Nanobody designs against histidinol-phosphate transaminase

Target sequence: MQVKDALVGERRRLMAALADVPYLEPYPSHANFILCKVQGRDAKGVKDALANKGIMVRHYAKKELSGFIRISVGKPEHTDALLEALHSI

Starting nanobody, numbered sequentially along the chain: QVQLQESGGGLVQPGGSLRLSCAASGTTLSLYYMGWYRQAPGKERELVASISRRGNIVYAESVEGRFTISRDNVKNTLYLQMNSLKPEDTAMYYCRDSRPSSWGQGTQVTVSS

Predicted structure:
């Protein structure tokens, strides 16, 4: 499957920006999402806080994944809104 | 209302250089995320370079080592220095400011012999 240049570029931008969020550890991705380990906070709590700001990420209750959130790669406007929310909670 | 205005585009030979500028009228550029995107005909708009509020910079892989993004907060201007230009760099180049979410009108860059 070929990944569009727009997706690759925005994924690269999102990856770099997530590394600057102190409570997240992003994992390298070749997909349309980035898996992030949540550090020093409850991962479900982060998901819920983002949802209150209108930002949807995924969290899985399964034991192996309960400390993670999954963030989709979207358009530049979505990336900016996500980052603003991440820095405000 | 903020208006972003790009300038500095034009026609240049392969291997040449251009410097793009982006200025905001009626206000200052944000301290949030800013960047340059480009769009060739029939393609989606794609990242060229971005700079975060903390000064962290990201480049598209295709331009890394050739392009340099910078911001002058005194002049309220975002720049893109484009060196070693290739025909593949031909596109409309857009400035983006994340706060408020806005795009400039674009400036055309054409790299052709």
């Amino acid at each position: 499957m070929q990944v569009k240049d727009a997706l690759v570029g925005e994924r690269r931008r999102l990856m770099a920006a997530l590394a600057d969020v102190p409570y997240l550890e992003p994992y390298p991705s070749h997909a349309n999402f980035i898996l992030c380990k949540v550090q020093g906070r409850d991962a479900k709590g982060v998901k819920d806080a983002l949802a209150n700001k209108g930002i949807m990420v995924r969290h899985y209750a399964k034991k192996e994944l309960s400390g993670f959130i999954r963030i989709s790669v979207g358009k530049p406007e979505h990336t900016d809104a996500l980052l603003e929310a991440l820095h405000s909670i | 209302q903020v208006q972003l205005q790009e300038s500095g585009g034009g026609l240049v030979q392969p291997g040449g250089s251009l410097r793009l500028s982006c200025a905001a009228s009626g206000t200052t550029l944000s301290l949030y995320y800013m960047g340059w995107y480009r769009q060739a005909p029939g393609k989606e708009r794609e990242l060229v370079a971005s700079i975060s509020r903390r000064g962290n910079i990201v480049y598209a892989e295709s331009v890394e080592g050739r392009f340099t993004i910078s911001r002058d907060n005194v002049k309220n201007t975002l720049y893109l220095q484009m060196n070693s230009l290739k025909p593949e760099d031909t596109a409309m180049y857009y400035c983006r400011d994340s706060r408020p979410s806005s795009w400039g009108q674009g400036t055309q860059v054409t790299v052709s012999s």

Every structure and outcome here comes from a model's prediction, and none from an experiment.

The predicted effect of Y33→F + V58→S + R96→I, judged against the starting nanobody, is a large reduction in binding. Originally, Y33 in CDR1 touches target L83 and hydrogen-bonds to target H87, V58 in CDR2 rests on target R12 and R13, and R96 in CDR3 forms a salt bridge with target D80. The variant cannot be placed reliably, and no single change can be blamed.

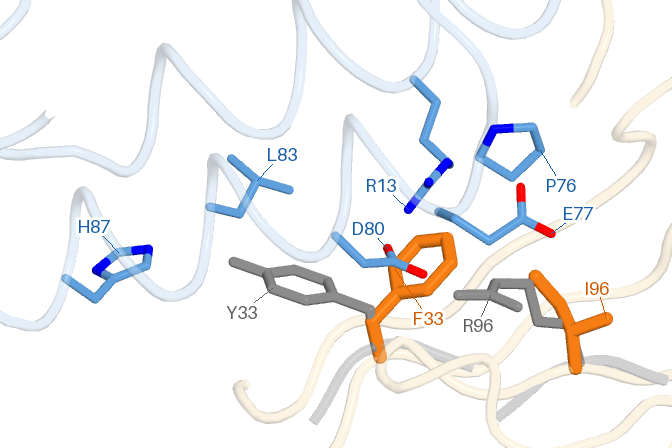
Y33→F and R96→I, laid onto the earlier pose near target D80, L83 and H87, with old side chains gray, new ones orange and target residues blue. These views use one predicted model apiece and draw its polar contacts as dashes; a bond that most other predictions lack is treated as absent in the text.

Predicted affinity following Y33→W alone turns out far lower, again without a dependable pose. Tryptophan is bulkier and lacks the hydroxyl, so it may fit poorly beside target L83 and H87.

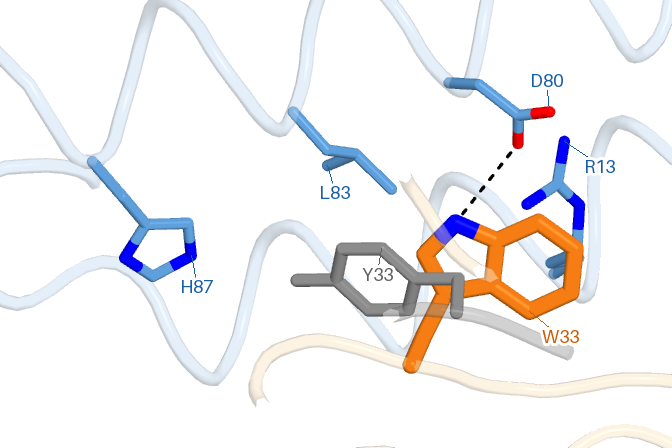
Y33→W near target L83 and H87.

After R99→Y + S101→G in CDR3, the binder is expected to bind far more loosely. S101 only grazes target E77, whereas R99 pairs with target E84. Losing that charge is a plausible cost, though the model offers no reliable pose to confirm it.

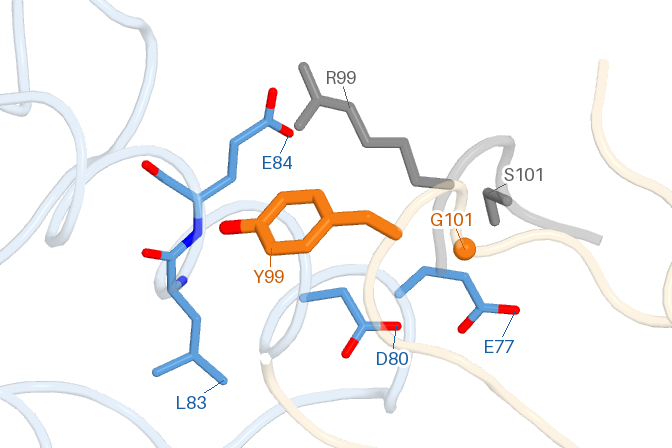
R99→Y and S101→G near target E77 and E84.

When Y32→F + Y33→Q + R53→Y is introduced into the best design so far, predicted binding declines. F32 gains contact with target E84, but Q33 turns to target R13, and Y53 in CDR2 merely brushes target D20. Positions 33 and 53 both give up their hydrogen bonds to target H87, which may outweigh the gains.

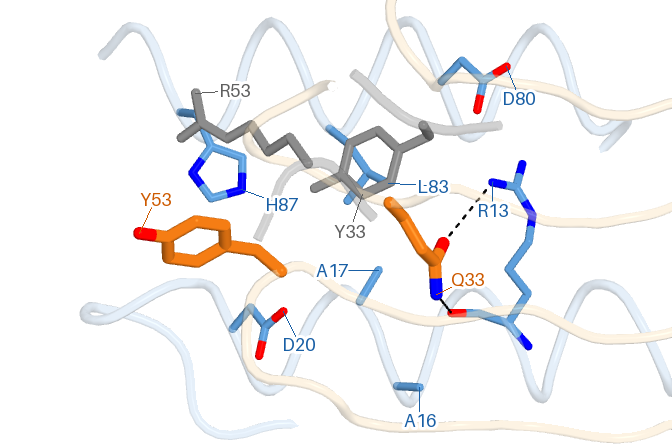
Y33→Q and R53→Y near target R13, D20 and H87.

The computed effect of R99→N is a reduction in binding. The short, neutral asparagine hardly reaches target E84, and the salt bridge disappears. Binder Y33 and R53 also lose their bonds to target H87, suggesting that the arginine helps steady this side of the interface.

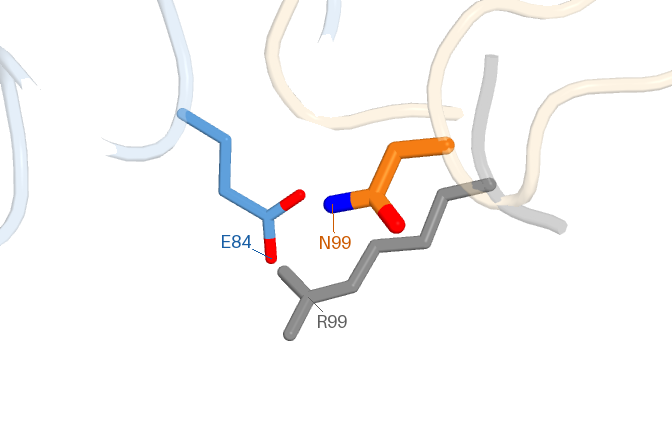
R99→N beside target E84.

Modelled affinity following Y32→F + Y33→L + S98→V turns out lower. F32 meets target H87, and V98 in CDR3 extends its contact from target D80 to E84. However, L33 leaves target L83 and H87 for R13 and A17, and binder R53 loses its bond to target H87. The added hydrophobic contact apparently does not compensate.

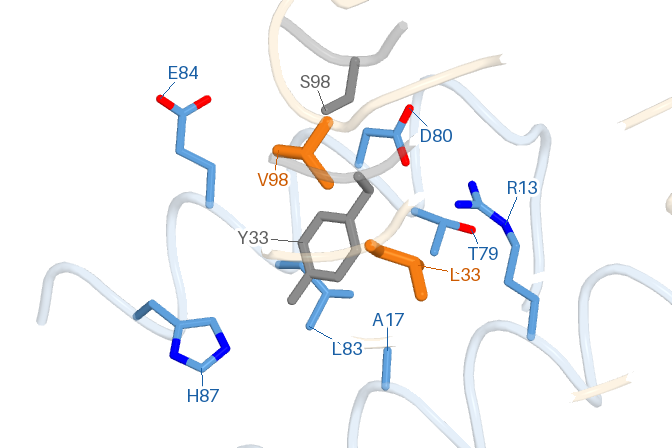
Y33→L and S98→V near target R13, A17, D80 and E84.

After Y32→W + R54→H + V58→D, the binder is predicted to bind far more loosely, and its placement is uncertain. Y32 and R54 previously made little contact. V58 lay against target R12 and R13, where aspartate offers a complementary charge but less nonpolar surface. The individual effects cannot be separated.

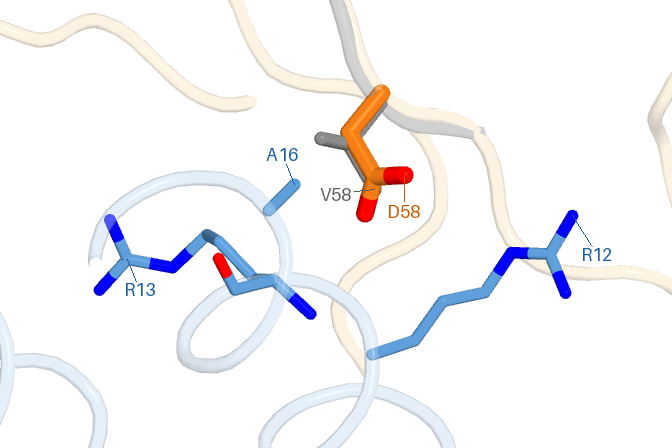
V58→D, laid onto the earlier pose near target R12, R13 and A16.

When S52→G + R54→K is introduced into CDR2, predicted binding improves, and this becomes the best design so far. The contacts do not explain why. Position 52 has no steady partner before or after, K54 skims target D20 as arginine did, and binder Y33 even loses its bond to target H87.

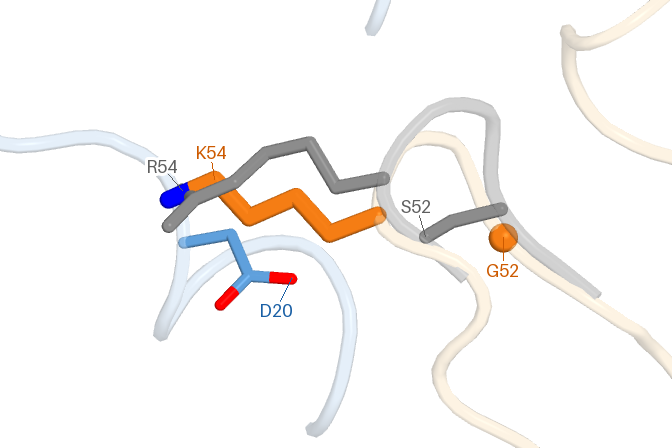
R54→K and S52→G near target D20.

The predicted effect of K54→Y, judged against this new best, is a reduction in binding. Tyrosine makes more contact than lysine, lying against target D20 and H87, but removes a positive charge near the aspartate. Charge may matter more here than contact area.

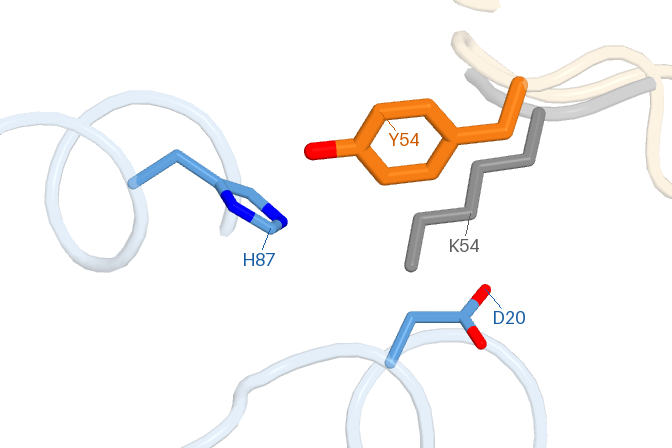
K54→Y near target D20 and H87.

Computed affinity following N56→R in CDR2 turns out higher, and the change is kept. Asparagine hydrogen-bonded to target D20. Arginine forms a salt bridge with it, lies along target A16 and bonds to that residue's backbone. Its length and charge seem to suit a small helix residue next to an acid.

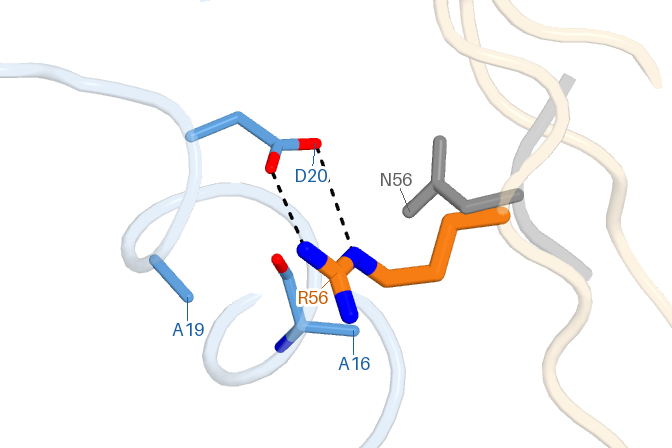
N56→R near target A16, A19 and D20.

After T28→I + Y33→E in CDR1, the binder is expected to bind more loosely. Neither residue at 28 holds a target contact. E33 gains a salt bridge with target R13, but gives up tyrosine's packing on target A17 and L83 and sits near the like charge of target D80, probably a poor trade.

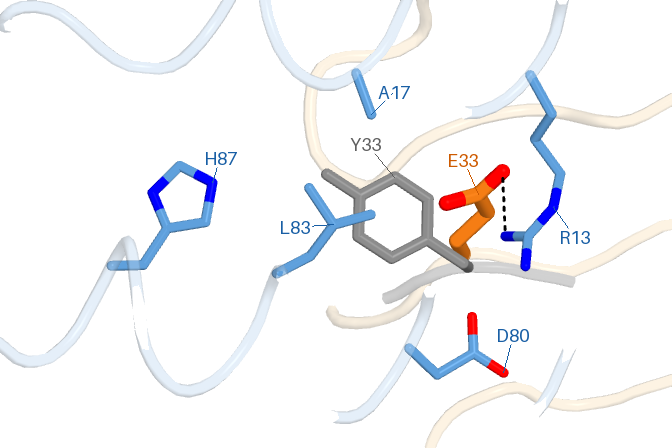
Y33→E near target R13, A17, D80 and L83.

When R53→K + Y59→F is introduced, predicted binding holds steady, and the pair is not adopted. K53 still leans on target H87, though without the hydrogen bond. F59 in CDR2 keeps the bond to target R12, which uses the binder's backbone and needs no hydroxyl.

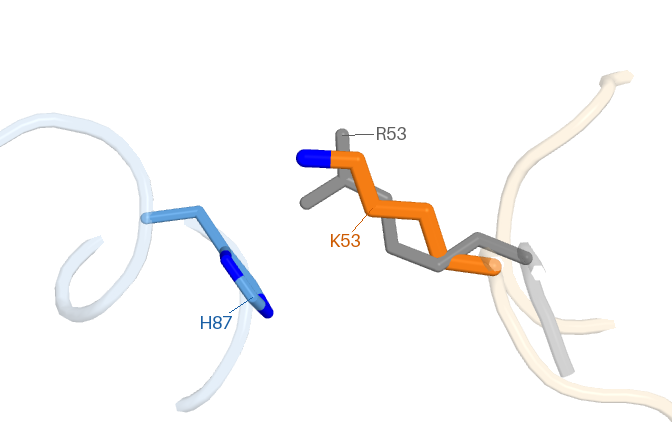
R53→K beside target H87.

The modelled effect of R96→H is an improvement in binding, and it carries forward. Histidine trades the salt bridge with target D80 for a hydrogen bond and drops the contact with target E77. Meanwhile, binder S101 gains a bond to target D80, and Y33 recovers its bond to target H87. The shorter side chain may let its neighbours settle closer.

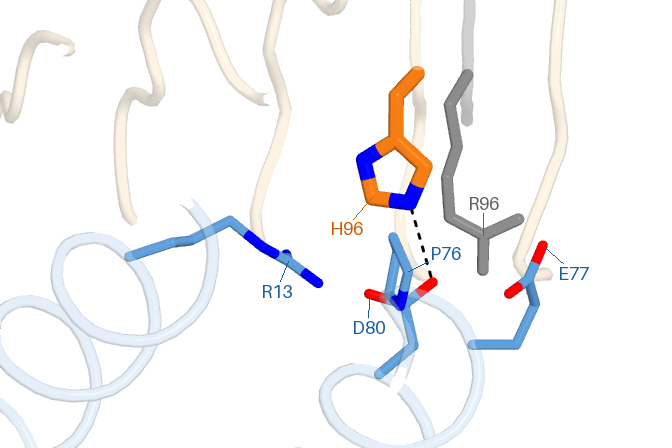
R96→H near target E77 and D80.

Predicted affinity following G52→S turns out lower. The restored serine scarcely meets target D20, while neighbouring binder R53 loses its hold on target H87. Glycine may permit a loop shape that serves R53 better in this design.

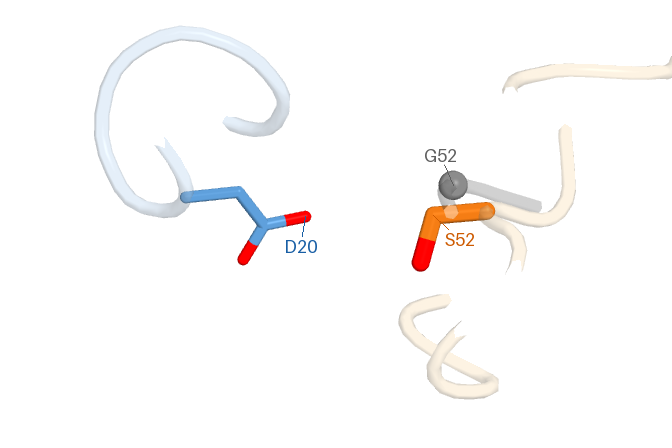
G52→S near target D20.

After Y32→W alone, the binder is expected to bind about as before, so the change is set aside. Tyrosine lightly touched target L83, E84 and H87. Tryptophan settles on H87 and binder Y33 gains a bond to target D20, but R53 loses its bond to target H87, perhaps cancelling the benefit.

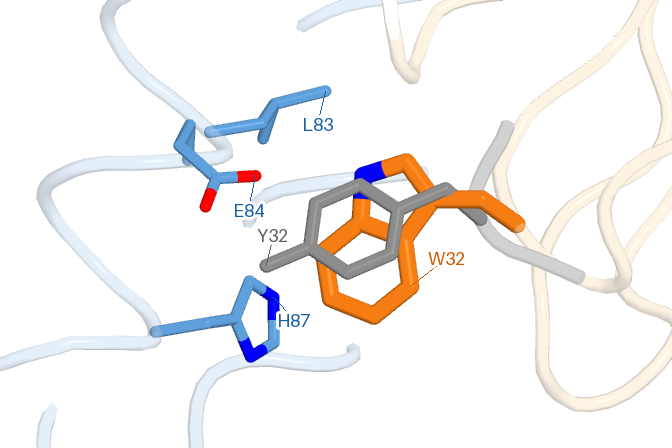
Y32→W near target L83, E84 and H87.

When P100→I is introduced into CDR3, computed binding declines. Neither side chain has a steady target contact, yet binder S101 loses its packing and hydrogen bond with target D80. Proline's rigidity probably helps position the loop.

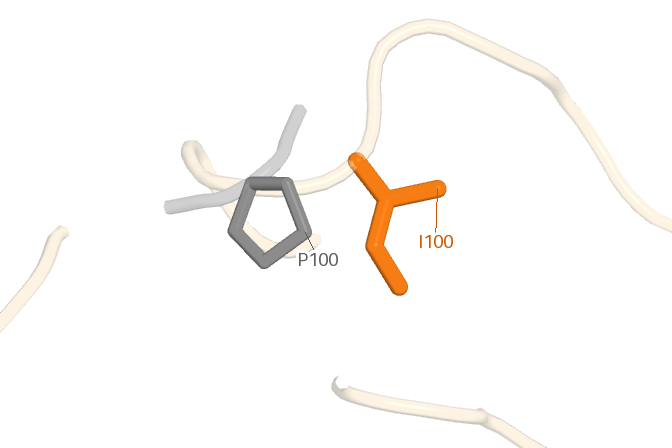
P100→I, with no target residue close enough to draw.

The predicted effect of Y32→W + M34→S + S98→G is an improvement in binding, and all three are kept. W32 now packs against target L83, E84 and H87 together. G98 largely withdraws from target D80, and position 34 stays out of contact. Binder Y33 adds a bond to target D20, and R99 packs against target E84. Since Y32→W alone was neutral, one or both smaller residues may help the loops seat the large ring.

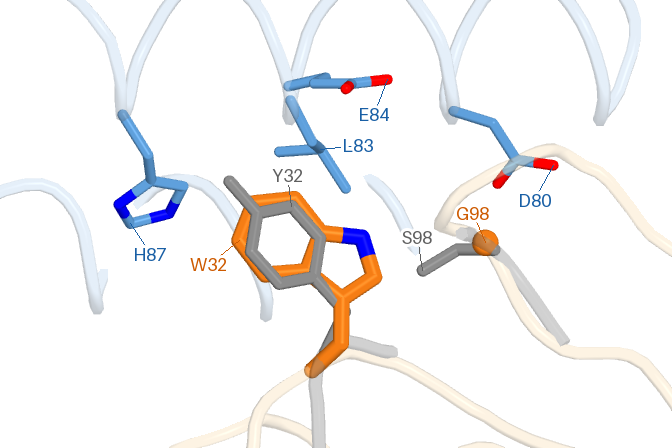
Y32→W and S98→G near target D80, L83, E84 and H87.

Modelled affinity following Y59→R turns out essentially unchanged, and the change is not kept. The backbone bond to target R12 persists, as it did with phenylalanine, so this side chain appears to matter little.

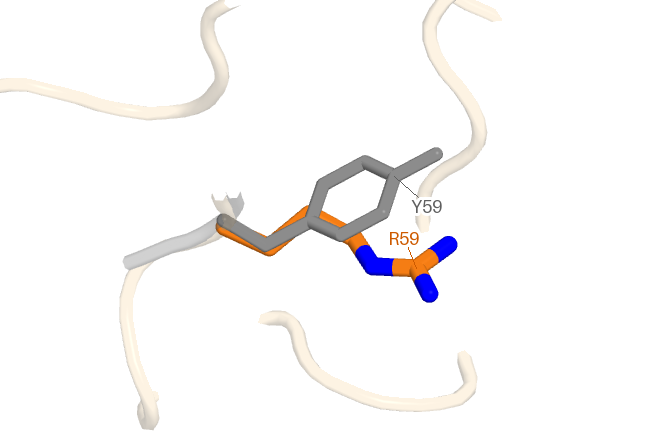
Y59→R, with no target residue close enough to draw.

The best design overall carries Y32→W + M34→S + S52→G + R54→K + N56→R + R96→H + S98→G. It has a confidently modelled interface and is predicted to bind far better than the start.

Final sequence: QVQLQESGGGLVQPGGSLRLSCAASGTTLSLWYSGWYRQAPGKERELVASIGRKGRIVYAESVEGRFTISRDNVKNTLYLQMNSLKPEDTAMYYCHDGRPSSWGQGTQVTVSS

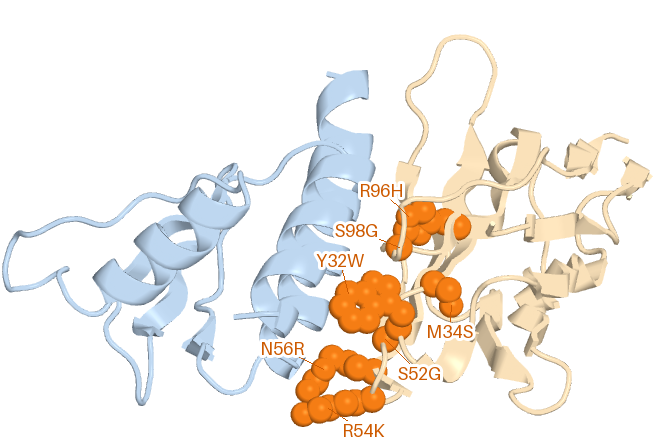
The whole final complex, with the target pale blue, the binder pale orange and side chains that differ from the start as orange spheres.

Against this largely helical surface, the predictions favor aromatic residues at binder positions 32 and 33, covering target L83 and H87. Position 33 prefers tyrosine, and tryptophan at 32 comes with a gain only alongside S34 and G98. They favor positive side chains near the target's acids, with K54 and R56 at D20 and R99 at E84. Target D80 is the exception, better served by hydrogen bonds from binder H96 and S101 than by arginine at 96. Binder R53 adds contact with target H87, where lysine seems tolerated.

Around target R12 and R13, the final model retains packing from binder L47, S50 and V58, hydrogen bonds from Y37 and the backbone of 59, and a salt bridge from E64. Framework W103 meets target P76 and E77. Of these binder positions, only 58 and 59 were varied.

The predictions favor keeping G52 and P100, which probably shape the loops. They argue against replacing Y33, removing the positive charge at 54 or 99, or treating extra contact as a gain in itself.